Side-chain substitutions in a nanobody against a NIPSNAP protein

A tryptophan, set among other aromatic side chains, marked the binding site on the target, a bacterial NIPSNAP domain-containing protein. Every structure and binding outcome here was predicted from a modelled interface, and none was measured.

Target sequence: MIIERLTFHVKYGQGDALLGVIREFSKKFASELTGSNNGFRVCTDQTGPMFTVTWDTEFPNLKTWADFEEKSQSVFAREDWQAWFAKMQPLVERGERQLLSVVDM

Starting nanobody: EVQLVESGGGLVQAGGSLRLSCAASGSDFSRYPAGWYRQAPGKQRVVVASITSKGETKYSNSVKGRFTISRDNAKNTVYLQMNSLKPEDTAVYYCWLFESLVDNYWGQGTQVTVSS

Predicted structure:
């Protein structure tokens, strides 16, 4: 199993605004983008740096992640998605992406 | 570090043409969608054109048939050919590269001014 983790370092005081924008994404776009790899998890940091939000998406394997990345590009080209993205961009100072392999213990 | 360097803006009379270029460095450019936004004075940025890694293009209704986006993955470059320019096309044009929601980049912008 693969986890794609996006970490958002949110501009000071913009945490609730970012969460609202992410909820809008969930209502408008998630069904088009999730396919058979449904579900994602959004968390805020309780103990670490303030204004950090993580967005995790699970995929069965790396090929499924790569196929999803390629397929999603046509949605990203649409004006409705771009309007949503324009709300999200100014709330974030910087971010990181990790691809994590789940280790069975 | 990803850098995007735009060129080709300027002043042109209505009906004229300009070609914008955007050179990318520090990215695996061929894997990711890219495009152009514009921002007119006092307005929000709006999408103009986009192109997927495999060359699929989309355009805003206001520019369809007049503008053509293209990419050269060997040169890490995105182009916007703008024909039949109108005063309404006056804006700062930004190239963008979208690697992810957290790895998205745009240049400093290039001014396009269309006089009547």
């Amino acid at each position: 199993m693969i986890i794609e983790r996006l970490t958002f370092h949110v501009k000071y005081g913009q945490g609730d605004a970012l969460l609202g924008v992410i909820r809008e994404f969930s209502k408008k776009f998630a069904s088009e983008l999730t396919g058979s790899n449904n579900g994602f998890r959004v968390c805020t940091d309780q103990t670490g740096p303030m204004f950090t939000v993580t967005w995790d998406t699970e995929f069965p394997n790396l090929k499924t992640w790569a196929d999803f990345e390629e397929k999603s590009q046509s949605v990203f080209a649409r004006e409705d998605w771009q309007a949503w993205f324009a709300k999200m961009q100014p709330l974030v100072e910087r971010g990181e992406r990790q691809l994590l392999s789940v280790v069975d213990m | 570090e990803v850098q995007l360097v735009e060129s080709g803006g300027g002043l042109v009379q209505a009906g004229g043409s300009l070609r914008l270029s955007c050179a990318a460095s520090g990215s695996d450019f061929s894997r990711y969608p890219a495009g152009w936004y514009r921002q007119a004075p006092g307005k929000q940025r709006v999408v103009v054109a986009s192109i997927t890694s495999k060359g699929e293009t989309k355009y805003s209704n206001s520019v369809k048939g007049r503008f053509t986006i293209s990419r050269d993955n060997a040169k890490n470059t995105v182009y916007l050919q703008m024909n039949s320019l109108k005063p309404e096309d006056t804006a700062v044009y930004y190239c963008w590269l979208f690697e992810s929601l957290v790895d998205n980049y745009w240049g400093q912008g290039t001014q396009v001014t269309v006089s009547s």

Numbering ran sequentially along each chain, with no antibody scheme applied. The nanobody's CDR3 loop covered the hydrophobic patch around target Trp81, while CDR1 and CDR2 met the helix bearing target Gln73. All substitutions were in the binder, and each mutant was compared with the parent sequence, meaning the best design up to that point.

1. In CDR3, Phe98 to Trp was paired with Ser100 to Gly. Phe98 had rested against target Phe76, Trp81 and Phe85, and Ser100 against target Arg97. At first pass, the pair seemed to hurt predicted binding badly, and it was dropped. No reliable complex emerged, so ring bulk and added loop flexibility both remained possible causes.

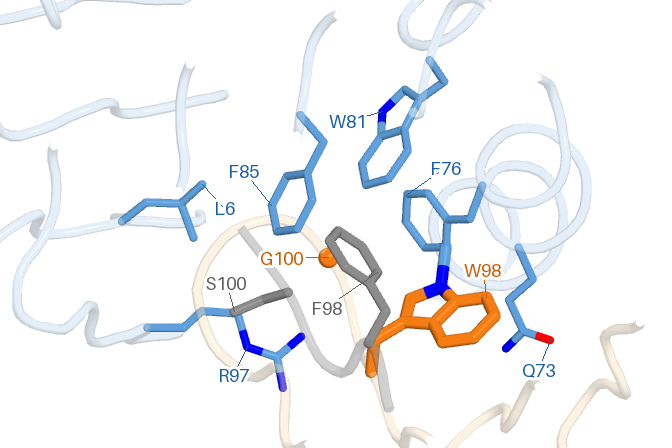
Phe98 to Trp and Ser100 to Gly near target Phe76, Trp81, Phe85 and Arg97, with old side chains gray, new ones orange and target residues blue. In every panel, a dashed line is a polar contact in that particular model; the text goes by what most predictions agree on, which may be fewer bonds.

2. Ser100 to Glu, beside target Arg97, came with Leu101 to Val. Leu101 had occupied a pocket lined by target Leu6, Phe8, Trp55, Trp81, Trp84, Phe85 and Met88. When these entered the parent sequence, predicted binding declined steeply, and neither was kept. The binder's placement was uncertain, though valine may have been too short for the pocket.

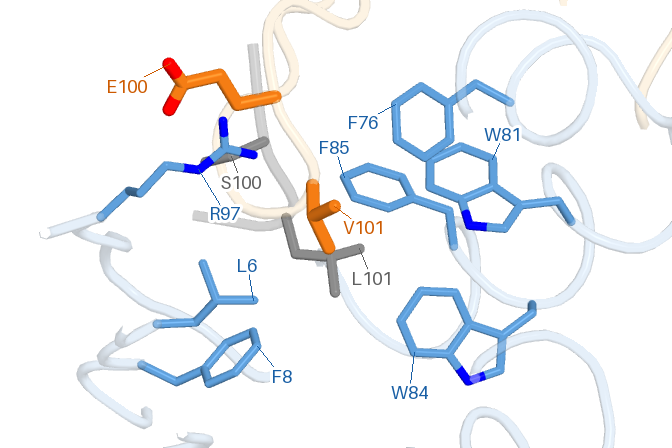
Ser100 to Glu and Leu101 to Val, with target Leu6, Trp81, Trp84 and Arg97.

3. Ser50 to Pro altered a CDR2 residue touching target Ala77, while Phe98 to Val removed the ring facing target Trp81. Compared with the parent sequence, the mutant gave looser predicted binding and was set aside. Again no trustworthy arrangement emerged. Proline could have distorted its strand, and valine offered less hydrophobic surface.

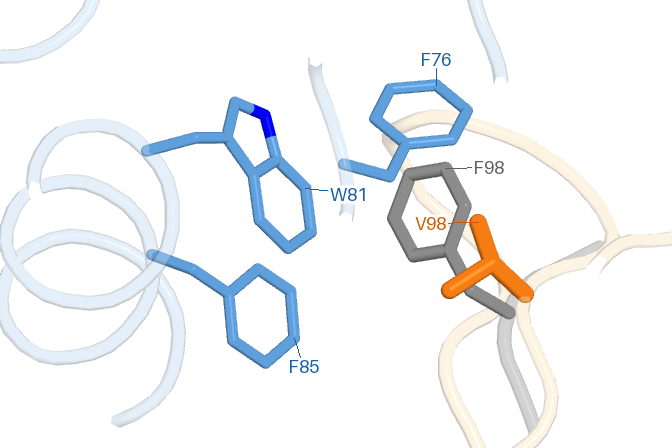
Phe98 to Val beside target Phe76, Trp81 and Phe85.

4. Pro33 to Leu in CDR1 accompanied Lys58 to Tyr in CDR2. The old residues had touched target Gln73 and Ala77, respectively. The pair appeared to help predicted binding greatly, and this mutant became the parent sequence. Leu33 made a backbone hydrogen bond to target Gln73 and reached Phe76 and Ala77. Tyr58 lay against target Ala77 and Arg78 and hydrogen-bonded to the Ser74 backbone. Elsewhere, binder Glu56 bonded to target Ser74, and binder Trp96 met target Phe85. Fuller coverage of the helix probably helped, though the credit could not be divided.

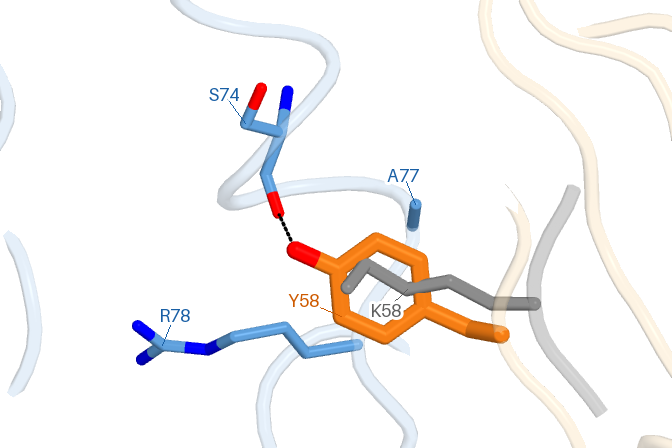
Lys58 to Tyr beside target Ser74, Ala77 and Arg78.

5. Ser50 to Thr and Ser53 to Thr enlarged CDR2 serines that had hydrogen-bonded to the target's Ala77 backbone and Gln73, respectively. With both introduced, predicted binding declined, so the serines stayed. The threonines kept those bonds, but target Gln73 lost its backbone bond with binder Arg31 and its packing with binder Leu33. The added methyl groups may have displaced CDR1.

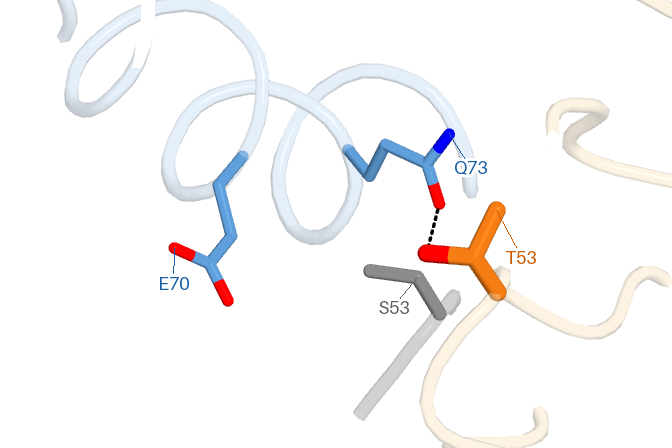
Ser53 to Thr beside target Glu70 and Gln73.

6. Tyr32 to Ala trimmed a CDR1 residue that by then only grazed target Gln73, and Leu101 to Phe enlarged the pocket residue. The mutant gave roughly equivalent predicted binding, and the parent sequence stood. Ala32 remained marginal, while Phe101 additionally reached target Phe8, Phe25, Phe76 and Met88. The pocket apparently had room for a ring, although the wider contact brought the pair no net gain.

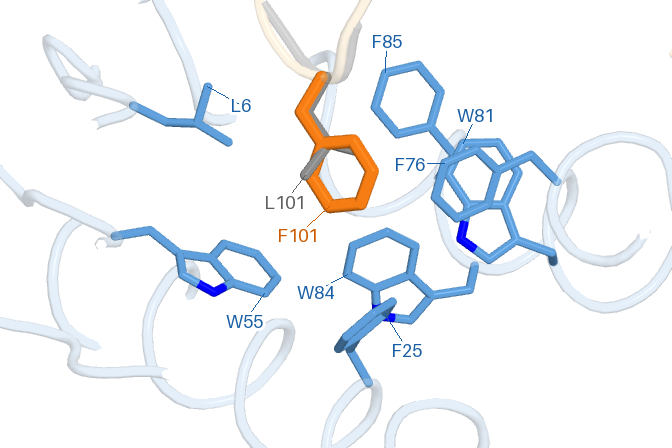
Leu101 to Phe among target Leu6, Phe25, Trp55, Trp81 and Trp84.

7. Leu33 to Ile and Tyr58 to Arg replaced residues covering the target from Gln73 to Arg78. Together they seemed very harmful to predicted binding and were discarded. Ile33 kept the packing but lost the backbone bond to target Gln73, and the contacts of binder Glu56 and Trp96 disappeared. Arg58 retained the tyrosine's contacts, yet placed a positive charge near target Arg78, a plausible liability.

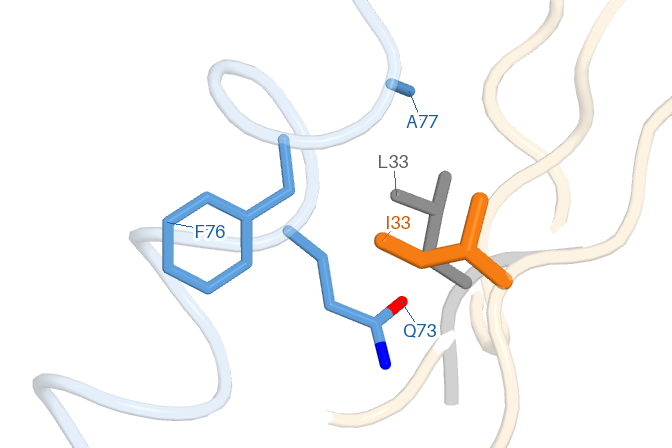
Leu33 to Ile beside target Gln73, Phe76 and Ala77.

8. Ser50 to Tyr and Ser53 to Ala replaced the serines bonded to target Ala77 and Gln73. On their introduction, predicted binding fell sharply, and the parent sequence was retained. Tyr50 gained a hydrogen bond to target Gln82 but gave up the one to the Ala77 backbone, while Ala53 held Gln73 through its backbone alone. Small hydroxyl groups probably suited this close approach better.

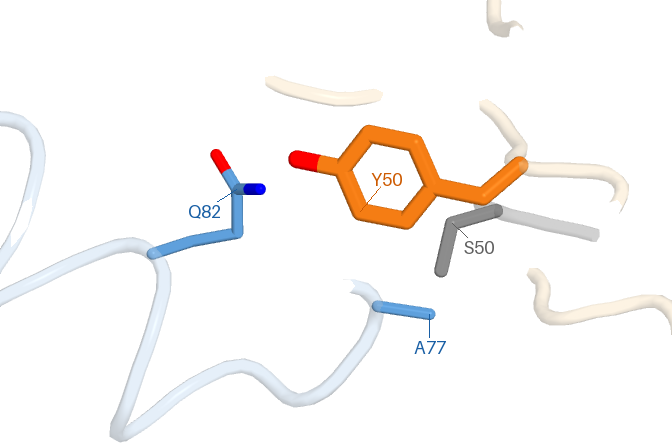
Ser50 to Tyr beside target Ala77 and Gln82.

9. Ser53 to Lys and Lys54 to Tyr changed CDR2 neighbours that had contacted target Gln73 and Glu70, respectively. The mutant gave much looser predicted binding and was abandoned. Lys53 lost the side-chain bond to target Gln73, and binder Arg31 and Leu33 also lost contacts there. Tyr54 touched target Glu70 and Gln73 but lacked a charge to complement the glutamate. Disruption around Gln73 was a likely cause.

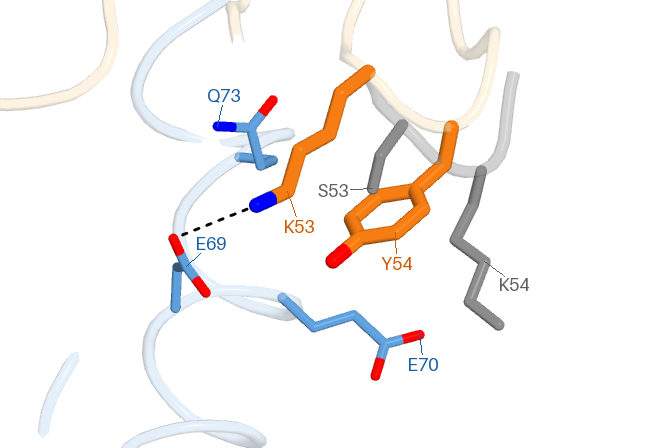
Ser53 to Lys and Lys54 to Tyr near target Glu69, Glu70 and Gln73.

10. Leu33 to Pro, reverting the residue against target Gln73, Phe76 and Ala77, came with Asp103 to Asn at a CDR3 position without a lasting target contact. The pair appeared to damage predicted binding severely and was rejected. Pro33 touched only target Gln73, and Asn103 merely brushed target Gly95 to Arg97. Proline lacked both leucine's reach and a backbone NH, which probably mattered more than the peripheral substitution.

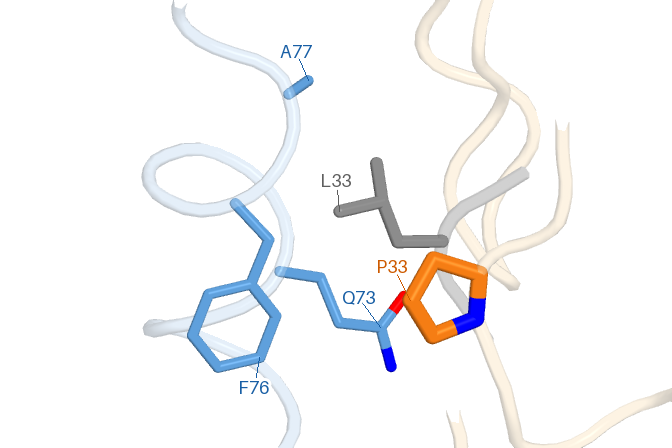
Leu33 to Pro beside target Gln73, Phe76 and Ala77.

11. Tyr32 to Phe, at the fringe of target Gln73, joined Phe98 to Ile in the aromatic patch. With these in place, predicted binding declined, and neither was adopted. Phe32 stayed peripheral and Ile98 kept the phenylalanine's partners, but several CDR2 contacts vanished and binder Glu99 approached the like-charged target Glu69. Losing the ring at position 98 may have shifted the binder.

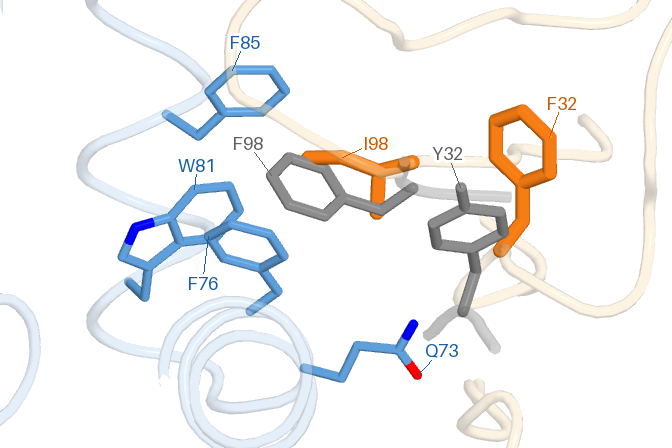
Tyr32 to Phe and Phe98 to Ile, with target Gln73, Phe76, Trp81 and Phe85.

12. Thr52 to Tyr enlarged a CDR2 residue lying against target Gln73, while Phe98 to Ser made the residue facing target Trp81 small and polar. The mutant gave far looser predicted binding and went no further. It could not be positioned with confidence. Crowding at the helix or lost hydrophobic burial could each have been responsible.

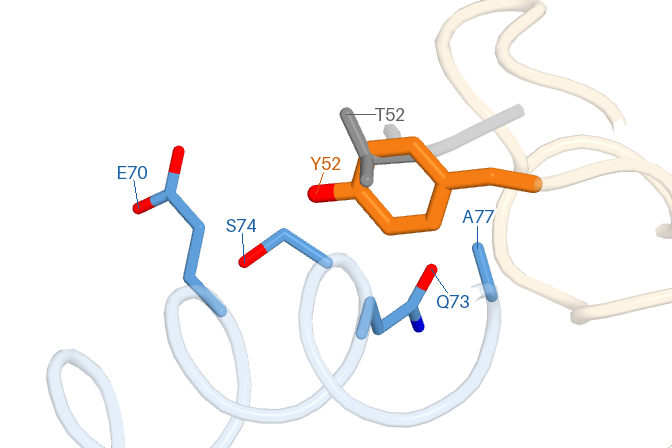
Thr52 to Tyr near target Glu70, Gln73, Ser74 and Ala77.

13. Phe98 to Trp returned, this time with Val102 to Ile in CDR3. Phe98 had faced the aromatic patch, and Val102 had touched target Leu6, Phe8, Gly95, Glu96 and Arg97. The pair seemed to hurt predicted binding and was dropped. Trp98 reached no new partners, Ile102 lost target Arg97, and binder Glu56 and Trp96 lost their contacts. The extra bulk perhaps prevented close seating.

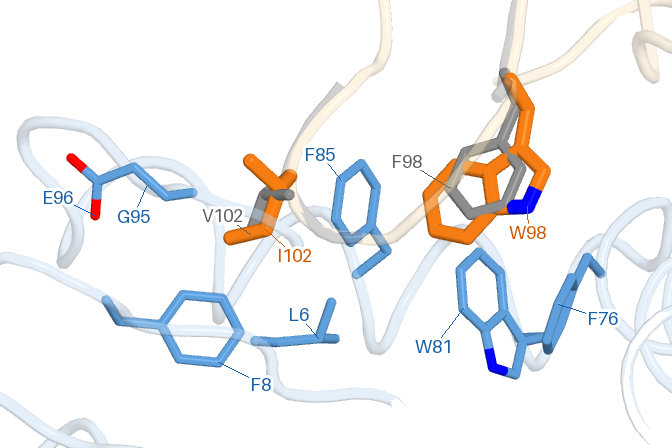
Phe98 to Trp and Val102 to Ile, with target Leu6, Phe8, Phe76, Trp81 and Phe85.

14. Tyr58 to Asp removed the ring beside target Ala77 and Arg78. Asn104 to Pro replaced a CDR3 residue that had touched target Phe85 and hydrogen-bonded to Gln89. Once both were introduced, predicted binding dropped steeply, and the parent sequence remained. Asp58 no longer bonded to the target's Ser74 backbone, nor Pro104 to Gln89. Losing polar anchors on both sides of the site probably contributed.

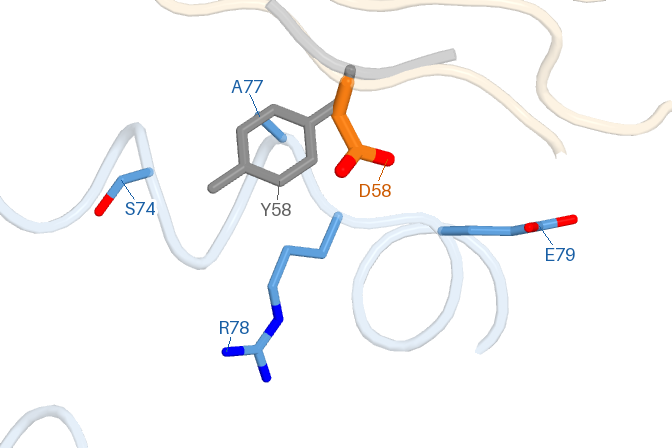
Tyr58 to Asp near target Ser74, Ala77, Arg78 and Glu79.

15. Asp103 to Ser and Asn104 to Asp moved a negative charge along CDR3, from a position without a stable contact to one touching target Phe85 and Gln89. The mutant gave tighter predicted binding and became the parent sequence. Ser103 stayed free, and Asp104 kept the asparagine's contacts, perhaps accepting a stronger hydrogen bond. Binder Glu99 gained a salt bridge to target Arg97, but several weaker mutants had shown it too, so the contacts did not settle the cause.

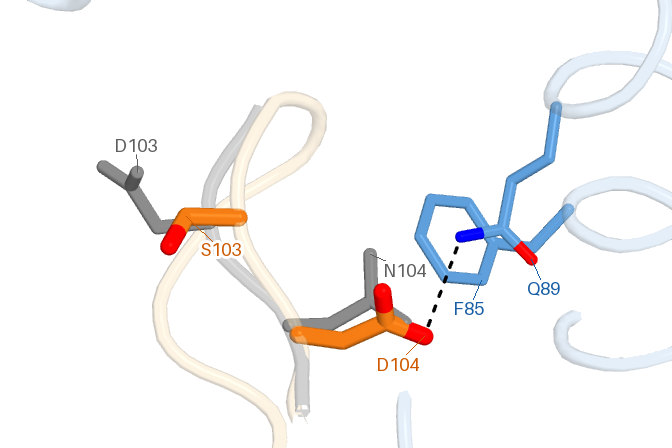
Asp103 to Ser and Asn104 to Asp, with target Phe85 and Gln89.

16. Tyr32 to Thr changed the residue skimming target Gln73, and Val102 to Thr added a hydroxyl beside target Leu6 and Phe8. The pair seemed about neutral for predicted binding and was not carried forward. Thr32 remained marginal, and Thr102 kept valine's contacts except target Arg97, which also lost its salt bridge with binder Glu99. Threonine's valine-like shape apparently sufficed.

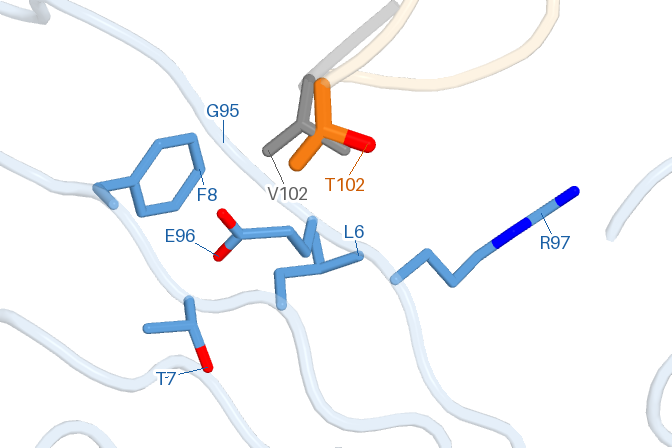
Val102 to Thr beside target Leu6, Phe8, Gly95, Glu96 and Arg97.

The best design was mutant 15, which carried Pro33 to Leu, Lys58 to Tyr, Asp103 to Ser and Asn104 to Asp. Its interface was modelled with confidence, and its predicted binding far exceeded that of the starting nanobody.

Final nanobody: EVQLVESGGGLVQAGGSLRLSCAASGSDFSRYLAGWYRQAPGKQRVVVASITSKGETYYSNSVKGRFTISRDNAKNTVYLQMNSLKPEDTAVYYCWLFESLVSDYWGQGTQVTVSS

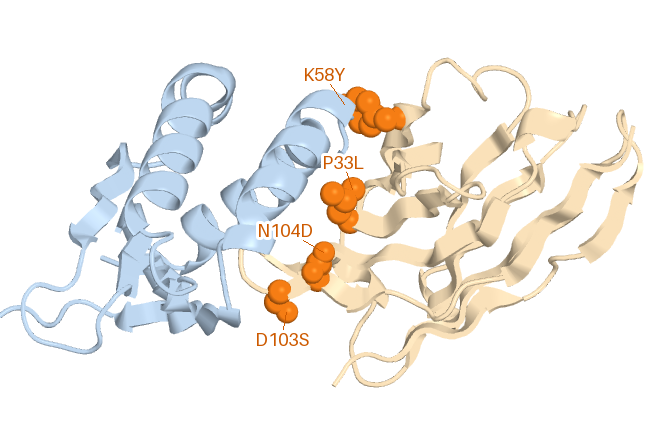
The final complex, with the target pale blue, the binder pale orange and side chains differing from the start as orange spheres.

Because substitutions came in pairs, preferences at single positions remained inferences. In the target's hydrophobic patch, the predictions favored binder Phe98 against Phe76, Trp81 and Phe85, with leucine or phenylalanine at binder position 101 and a compact valine or threonine at 102. Along the target's Gln73 helix, they favored binder Leu33 and Tyr58 for coverage, and serines at 50 and 53 for close hydrogen bonds. At the rim, they favored a hydrogen-bonding residue facing target Gln89, best of all Asp104 alongside Ser103, while binder position 32 was permissive. They argued against replacing Phe98, shortening Leu101, enlarging the CDR2 serines, putting a charge at position 58, or placing proline where a hydrogen bond had held the target.